# Mutating a nanobody against Rof

The surface this nanobody covers on Rof, a transcriptional antiterminator from Gammaproteobacteria, spans a helix, neighboring strands and their loops. It is a largely hydrophobic patch bordered by acidic side chains and lysines.

Target sequence: MSSDYTPIACALHDEYEIAVMHLQPLHLCWKEVDGSRGEADVLPVDIEVKNGEEFLVVKLKQADAVKHIRLDRIVSHK

Starting nanobody: QVQLQESGGGSVQPGGSLTLSCAASGYLSSIDIVGWFRQAPGKENEGVAAINIASGGATYADSVKGRFTISRDNAKDTVYLRMNSLKPEDTAIYYCASALFDPSLDPWVPYWGQGTQVTVSS

The predicted pose of the binder on its target:
């Protein structure tokens, strides 16, 4: 049960799907669970639904691993 | 350097099927994501489907959901786009493209194939 997850607008979800399909890097700013902020150039590689929550799966420039960012925690993209 | 070769294009009737192939011989396992794109006459380039090579997770444009299936065969270093129930509006040049992580390069500059023509006659 997620007590604080809010699904994002369909149009915004479509923007992330388009970025994945276009192999389009994004400049993301997001909120971490601990209240800190992340900001990076990322490659969106998937959208995943897990336990009713939706995540953008990204590769970070300095990392050889993926990061899962819950869609409602993304502050800005571009 | 990653090189991609498309094949499988052709002409079909509405309702027909084609399977496109994108060969990434020797390099597929080092690629993060492969996408299929299309450009119809007079239209902007449109992403059709993409597959995460590590996970196999696939993403599709709304216009092709339920009709197209993207898949990978890592043993053959090949990504496929199976296209069913083709419509005249699917007529386009189809390109495969890849992105890979390389910390020594400007990351995620796409590597493109040459394109293959798909024509669905009305």
């Amino acid at each position: 049960m997620s007590s604080d997850y809010t699904p994002i607008a369909c149009a915004l979800h479509d923007e992330y799907e388009i970025a994945v399909m276009h192999l389009q890097p994004l400049h993301l700013c997001w909120k971490e669970v601990d209240g800190s902020r992340g900001e990076a150039d990322v490659l969106p590689v998937d959208i995943e639904v897990k336990n009713g929550e939706e995540f953008l799966v990204v590769k970070l420039k300095q990392a050889d691993a993926v990061k899962h960012i819950r869609l409602d925690r993304i502050v800005s993209h571009k | 350097q990653v090189q991609l070769q498309e094949s499988g294009g052709g002409s079909v009737q509405p309702g027909g099927s084609l399977t496109l192939s994108c060969a990434a011989s020797g390099y597929l396992s080092s690629i993060d994501i492969v996408g299929w794109f299309r450009q119809a006459p007079g239209k902007e380039n449109e992403g059709v489907a993409a597959i995460n090579i590590a996970s196999g997770g696939a993403t599709y444009a709304d216009s092709v959901k339920g009709r197209f299936t993207i898949s990978r065969d890592n043993a053959k270093d090949t990504v496929y786009l199976r296209m069913n129930s083709l419509k005249p509006e699917d007529t386009a040049i189809y390109y495969c493209a890849s992105a890979l992580f390389d910390p020594s390069l400007d990351p995620w500059v796409p590597y493109w194939g040459q394109g293959t023509q798909v024509t669905v006659s009305s």

Structures and the effects of mutations on binding are all computed, not measured. Numbering runs sequentially along each chain rather than following an antibody scheme. Every mutation is in the nanobody, and each mutant is made from and compared with the parent, the best design so far.

## 1. W108Y

With W108Y introduced, the predicted affinity for Rof falls. In the parent, this CDR3 tryptophan lies against Rof's P25, V42, L43 and K61. The mutant cannot be placed reliably on the target. Tyrosine is still aromatic, but its smaller, more polar ring probably covers this patch less well.

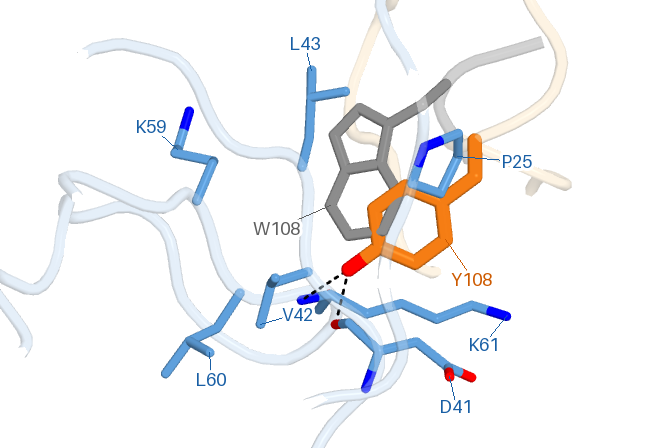
W108Y near Rof's P25, V42, L43 and K61, with the old side chain gray, the new one orange and target residues blue. Throughout, dashed lines are the polar contacts of just the one model drawn; the text follows the consensus of the predictions, so the two can differ.

## 2. A99E

The sequence containing A99E is predicted to bind more loosely. The CDR3 alanine touches Rof's L23, while the glutamate mutant has no trustworthy binding geometry. A likely cost is stripping water from a carboxylate beside a leucine.

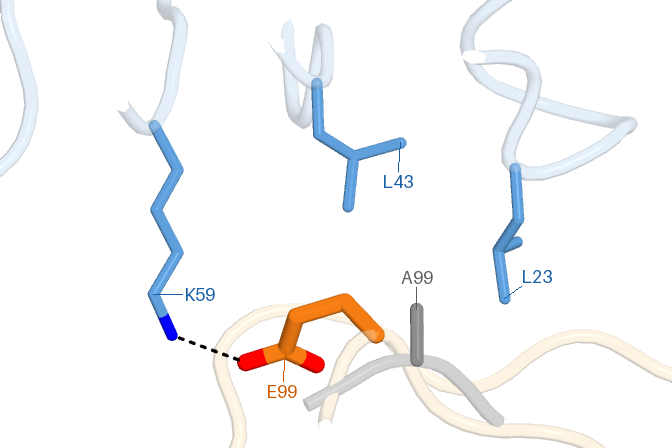
A99E with Rof's L23, L43 and K59.

## 3. A99Y

For A99Y, predicted binding stays about level. Tyrosine keeps the contact with Rof's L23, hydrogen-bonds to its backbone and reaches P25 and L43, while nanobody A50 picks up target M21. These extra contacts bring no clear benefit, so the parent stays. They do suggest that glutamate's problem was charge rather than size.

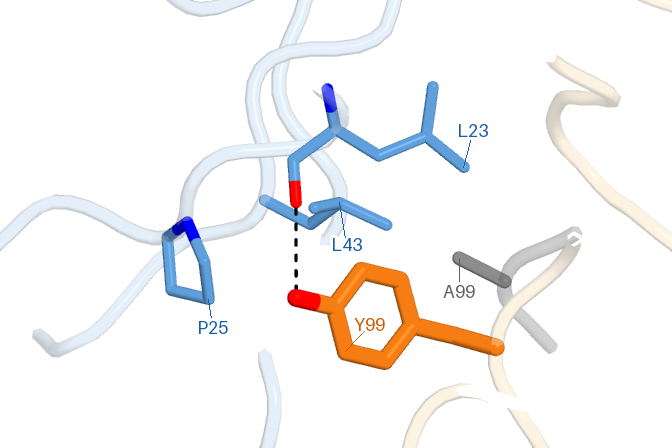
A99Y with Rof's L23, P25 and L43.

## 4. S98D

If S98D is introduced, binding is expected to weaken sharply. This CDR3 serine only grazes Rof's L23, and the mutant's placement is uncertain. So slight a contact explains little, though a charge here may be poorly solvated or disturb the base of the loop.

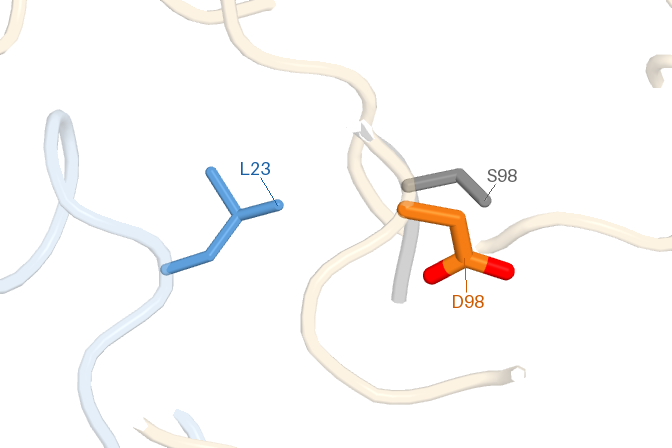
S98D beside Rof's L23, with the mutant overlaid on the parent's pose.

## 5. A50I

With A50I, the modelled complex seems much more loosely bound. The CDR2 alanine rests on V20 in Rof's helix, and no dependable pose emerges with isoleucine. Its hydrophobicity suits the neighborhood, but the branched side chain may not fit.

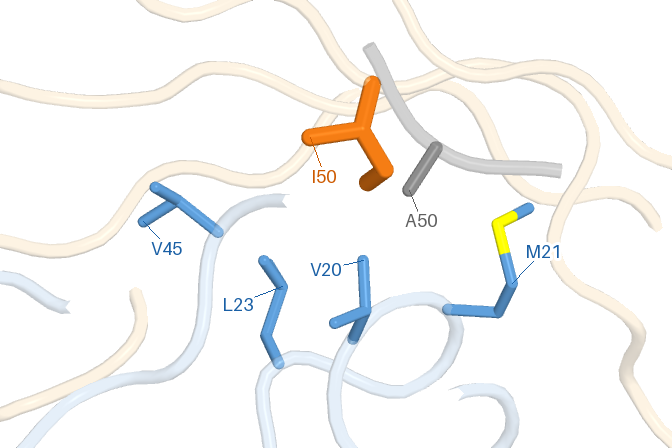
A50I with Rof's V20, M21, L23 and V45.

## 6. D32G

With D32G introduced, computed affinity drops steeply. The CDR1 aspartate lies against Rof's K59 and forms a salt bridge with it. Glycine can do neither, and the mutant's pose is unresolved. Both the missing charge and a more flexible backbone could contribute.

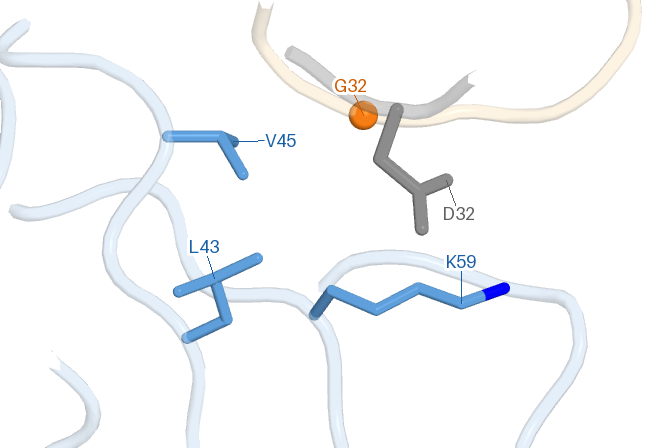
D32G with Rof's L43, V45 and K59.

## 7. N52Y

The sequence containing N52Y is predicted to bind far more loosely. In this parent, the CDR2 asparagine just brushes Rof's V45. The mutant has no reliable placement, perhaps because a large ring cannot stand in for a compact polar group.

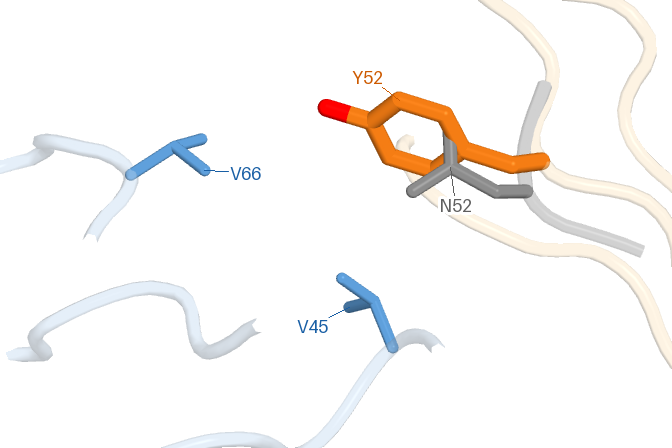
N52Y with Rof's V45 and V66.

## 8. F101K

For F101K, predicted binding moves downward. The CDR3 phenylalanine contacts Rof's K59, K61 and A63, whereas the mutant's pose is doubtful. A ring can lie along the hydrocarbon stems of those lysines, but another lysine plausibly repels their charged tips.

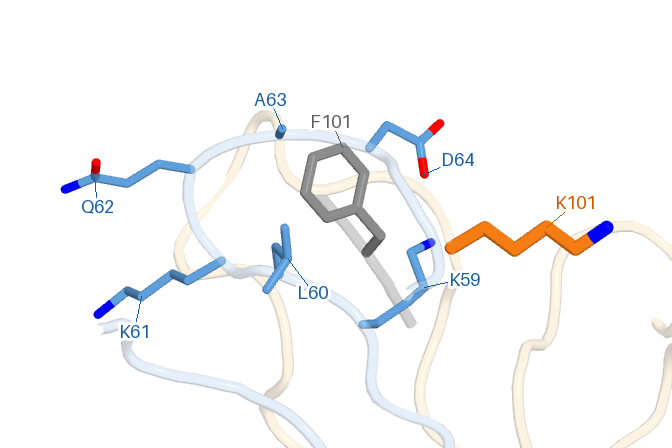
F101K beside the Rof segment from K59 to D64.

## 9. W108E

If W108E is introduced, binding is expected to weaken greatly. The mutant gives no credible pose to replace the tryptophan's contacts with Rof's P25, V42, L43 and K61. Glutamate fares worse than tyrosine despite the nearby target lysines, suggesting that this position depends on broad nonpolar surface.

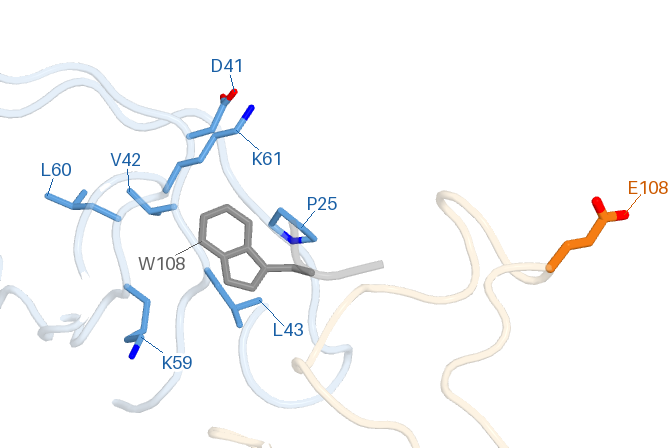
W108E near Rof's P25, V42, L43 and K61, with the mutant overlaid on the parent's pose.

## 10. I33W

With I33W, the modelled complex seems far less tightly bound. The CDR1 isoleucine nestles against Rof's L23 and V45, and the mutant cannot be positioned with any certainty. Tryptophan probably overfills a space that a medium aliphatic side chain already suits.

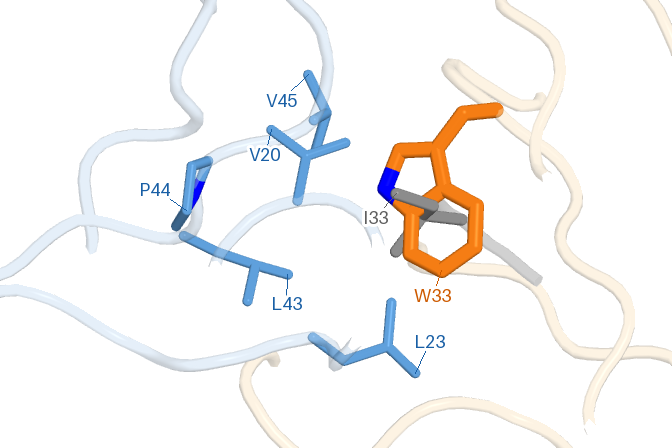
I33W with Rof's V20, L23, L43 and V45.

## 11. P103S

With P103S introduced, predicted affinity rises substantially. The CDR3 proline has no persistent target contact, but serine touches Rof's K61. Nanobody F101 gains contacts with target D41, V42 and L43, while nanobody W108 gives up target V42 and K61. Removing proline's backbone constraint may let the loop settle more favorably. This mutant becomes the parent.

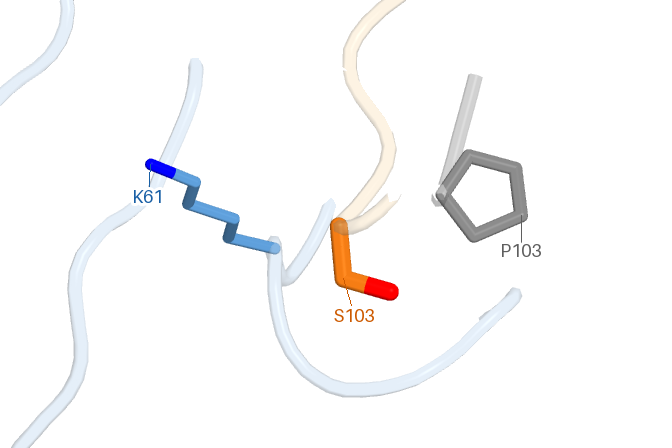
P103S with Rof's K61.

## 12. P107K

The sequence containing P107K is predicted to bind more tightly. Neither proline nor lysine holds a lasting target contact at this CDR3 position, so the effect appears indirect. Neighboring D106 gains a salt bridge to Rof's K61, and nanobody W108 gains target V42 and K59. Nanobody F101 loses its recent contacts with target D41, V42 and L43. The loop seems to rearrange again, and this mutant, carrying P103S+P107K, is the new parent.

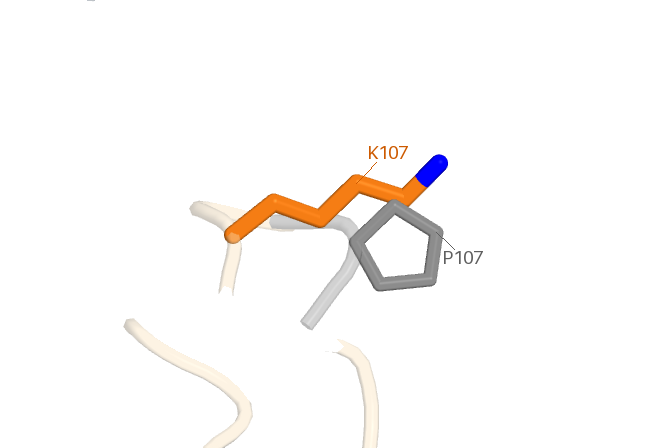
P107K with the parent overlaid on the mutant's pose and no target residue near enough to draw.

## 13. S55R

For S55R, predicted binding shows no clear shift. The CDR2 serine hydrogen-bonds to Rof's D46. Arginine instead forms salt bridges with target D46 and E48, while nanobody T59 loses target V20. The charges are complementary, but competition from water may offset their benefit. The parent keeps its serine.

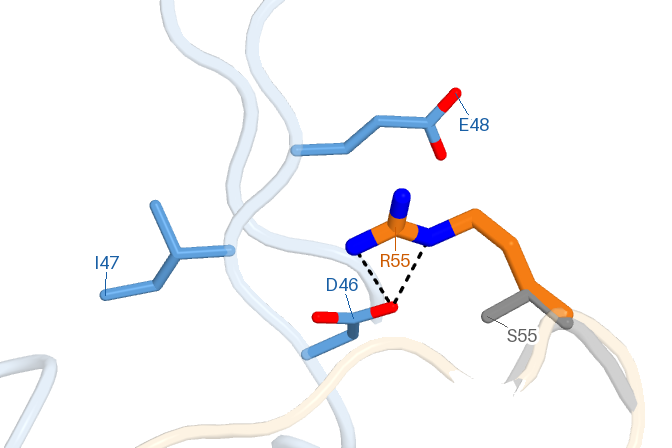
S55R with Rof's D46, I47 and E48.

## 14. N52R

If N52R is introduced, binding is expected to fall off markedly. In the current parent, N52 hydrogen-bonds to Rof's D46. Arginine touches target V45 and D46 and forms a salt bridge with E48, and nanobody F101 and W108 gain hydrogen bonds involving backbone atoms.

However, both N52 and S55 of the nanobody lose their hydrogen bonds to target D46, and its I33 and T59 leave target V20. The long side chain may shift the nanobody at a cost its new bonds cannot repay.

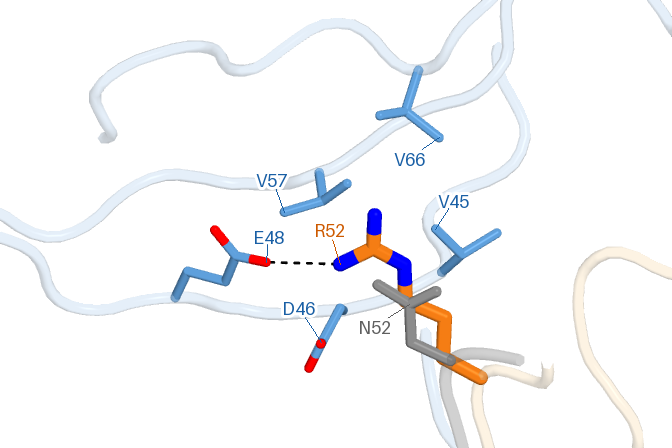
N52R with Rof's V45, D46 and E48.

## 15. N52I

With N52I, the modelled complex seems much less tightly held. Isoleucine cannot supply asparagine's hydrogen bond to Rof's D46, and the mutant's pose is uncertain. Aromatic, cationic and aliphatic replacements all fare poorly here, which suggests that both small size and polarity matter.

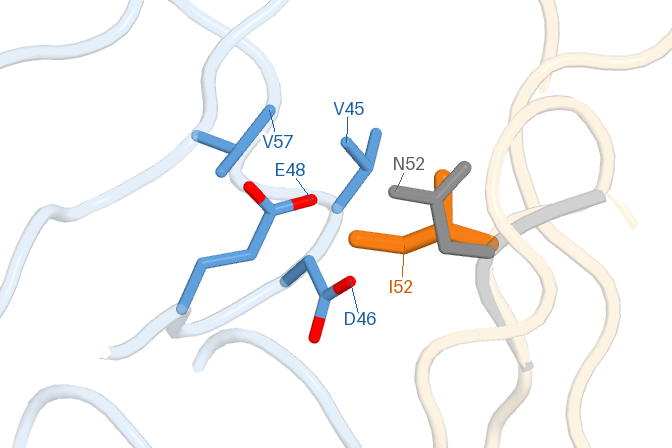
N52I near Rof's V45, D46 and E48, with the mutant overlaid on the parent's pose.

## 16. D106Y

With D106Y introduced, computed affinity declines. The CDR3 aspartate's salt bridge to Rof's K61 gives way to a hydrogen bond and side-chain packing. Nanobody D32, F101 and W108 gain hydrogen bonds, but its I33 and T59 lose target V20. The lost charge pair and reduced helix contact may outweigh the gains, and the parent stays.

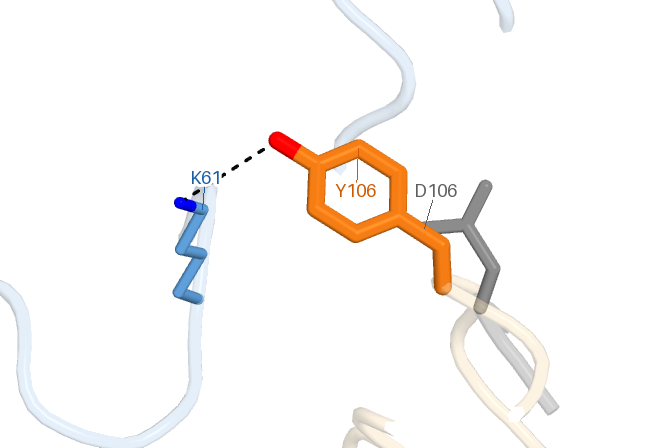
D106Y with Rof's K61.

## What Rof wants from a binder

The best design carries P103S+P107K. It is predicted to bind far better than the starting nanobody, with a confidently modelled interface.

Final sequence: QVQLQESGGGSVQPGGSLTLSCAASGYLSSIDIVGWFRQAPGKENEGVAAINIASGGATYADSVKGRFTISRDNAKDTVYLRMNSLKPEDTAIYYCASALFDSSLDKWVPYWGQGTQVTVSS

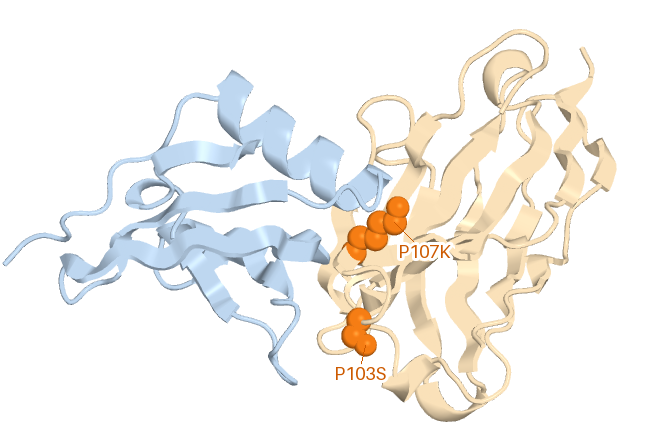
The final complex, with Rof pale blue, the nanobody pale orange and the mutated side chains as orange spheres.

The predictions favor well-fitted nonpolar side chains over Rof's hydrophobic patch. In the nanobody, that means tryptophan at 108 against target P25, V42 and L43, isoleucine at 33 against target V20, L23 and V45, and a small alanine at 50. Nanobody position 99 accepts alanine or tyrosine. Its F37, G47, T59 and A61 also contact the target's helix region, though none is tested here.

Around the patch, the predictions favor aspartates at nanobody 32 and 106, paired with Rof's K59 and K61, and phenylalanine at 101 beside that same K61. Target D46 is well served by the nanobody's small hydrogen-bond donors N52 and S55, with arginine offering no clear advantage at 55. Serine at 103 and lysine at 107 are preferred to the CDR3 prolines, apparently through the way the loop presents its other residues.

The predictions disfavor acidic residues at nanobody 98, 99 and 108, lysine at 101, glycine at 32, and added bulk at 33, 50 and 52. Extra contacts alone are a poor guide, since a mutation that adds bonds can also displace those already holding the interface together.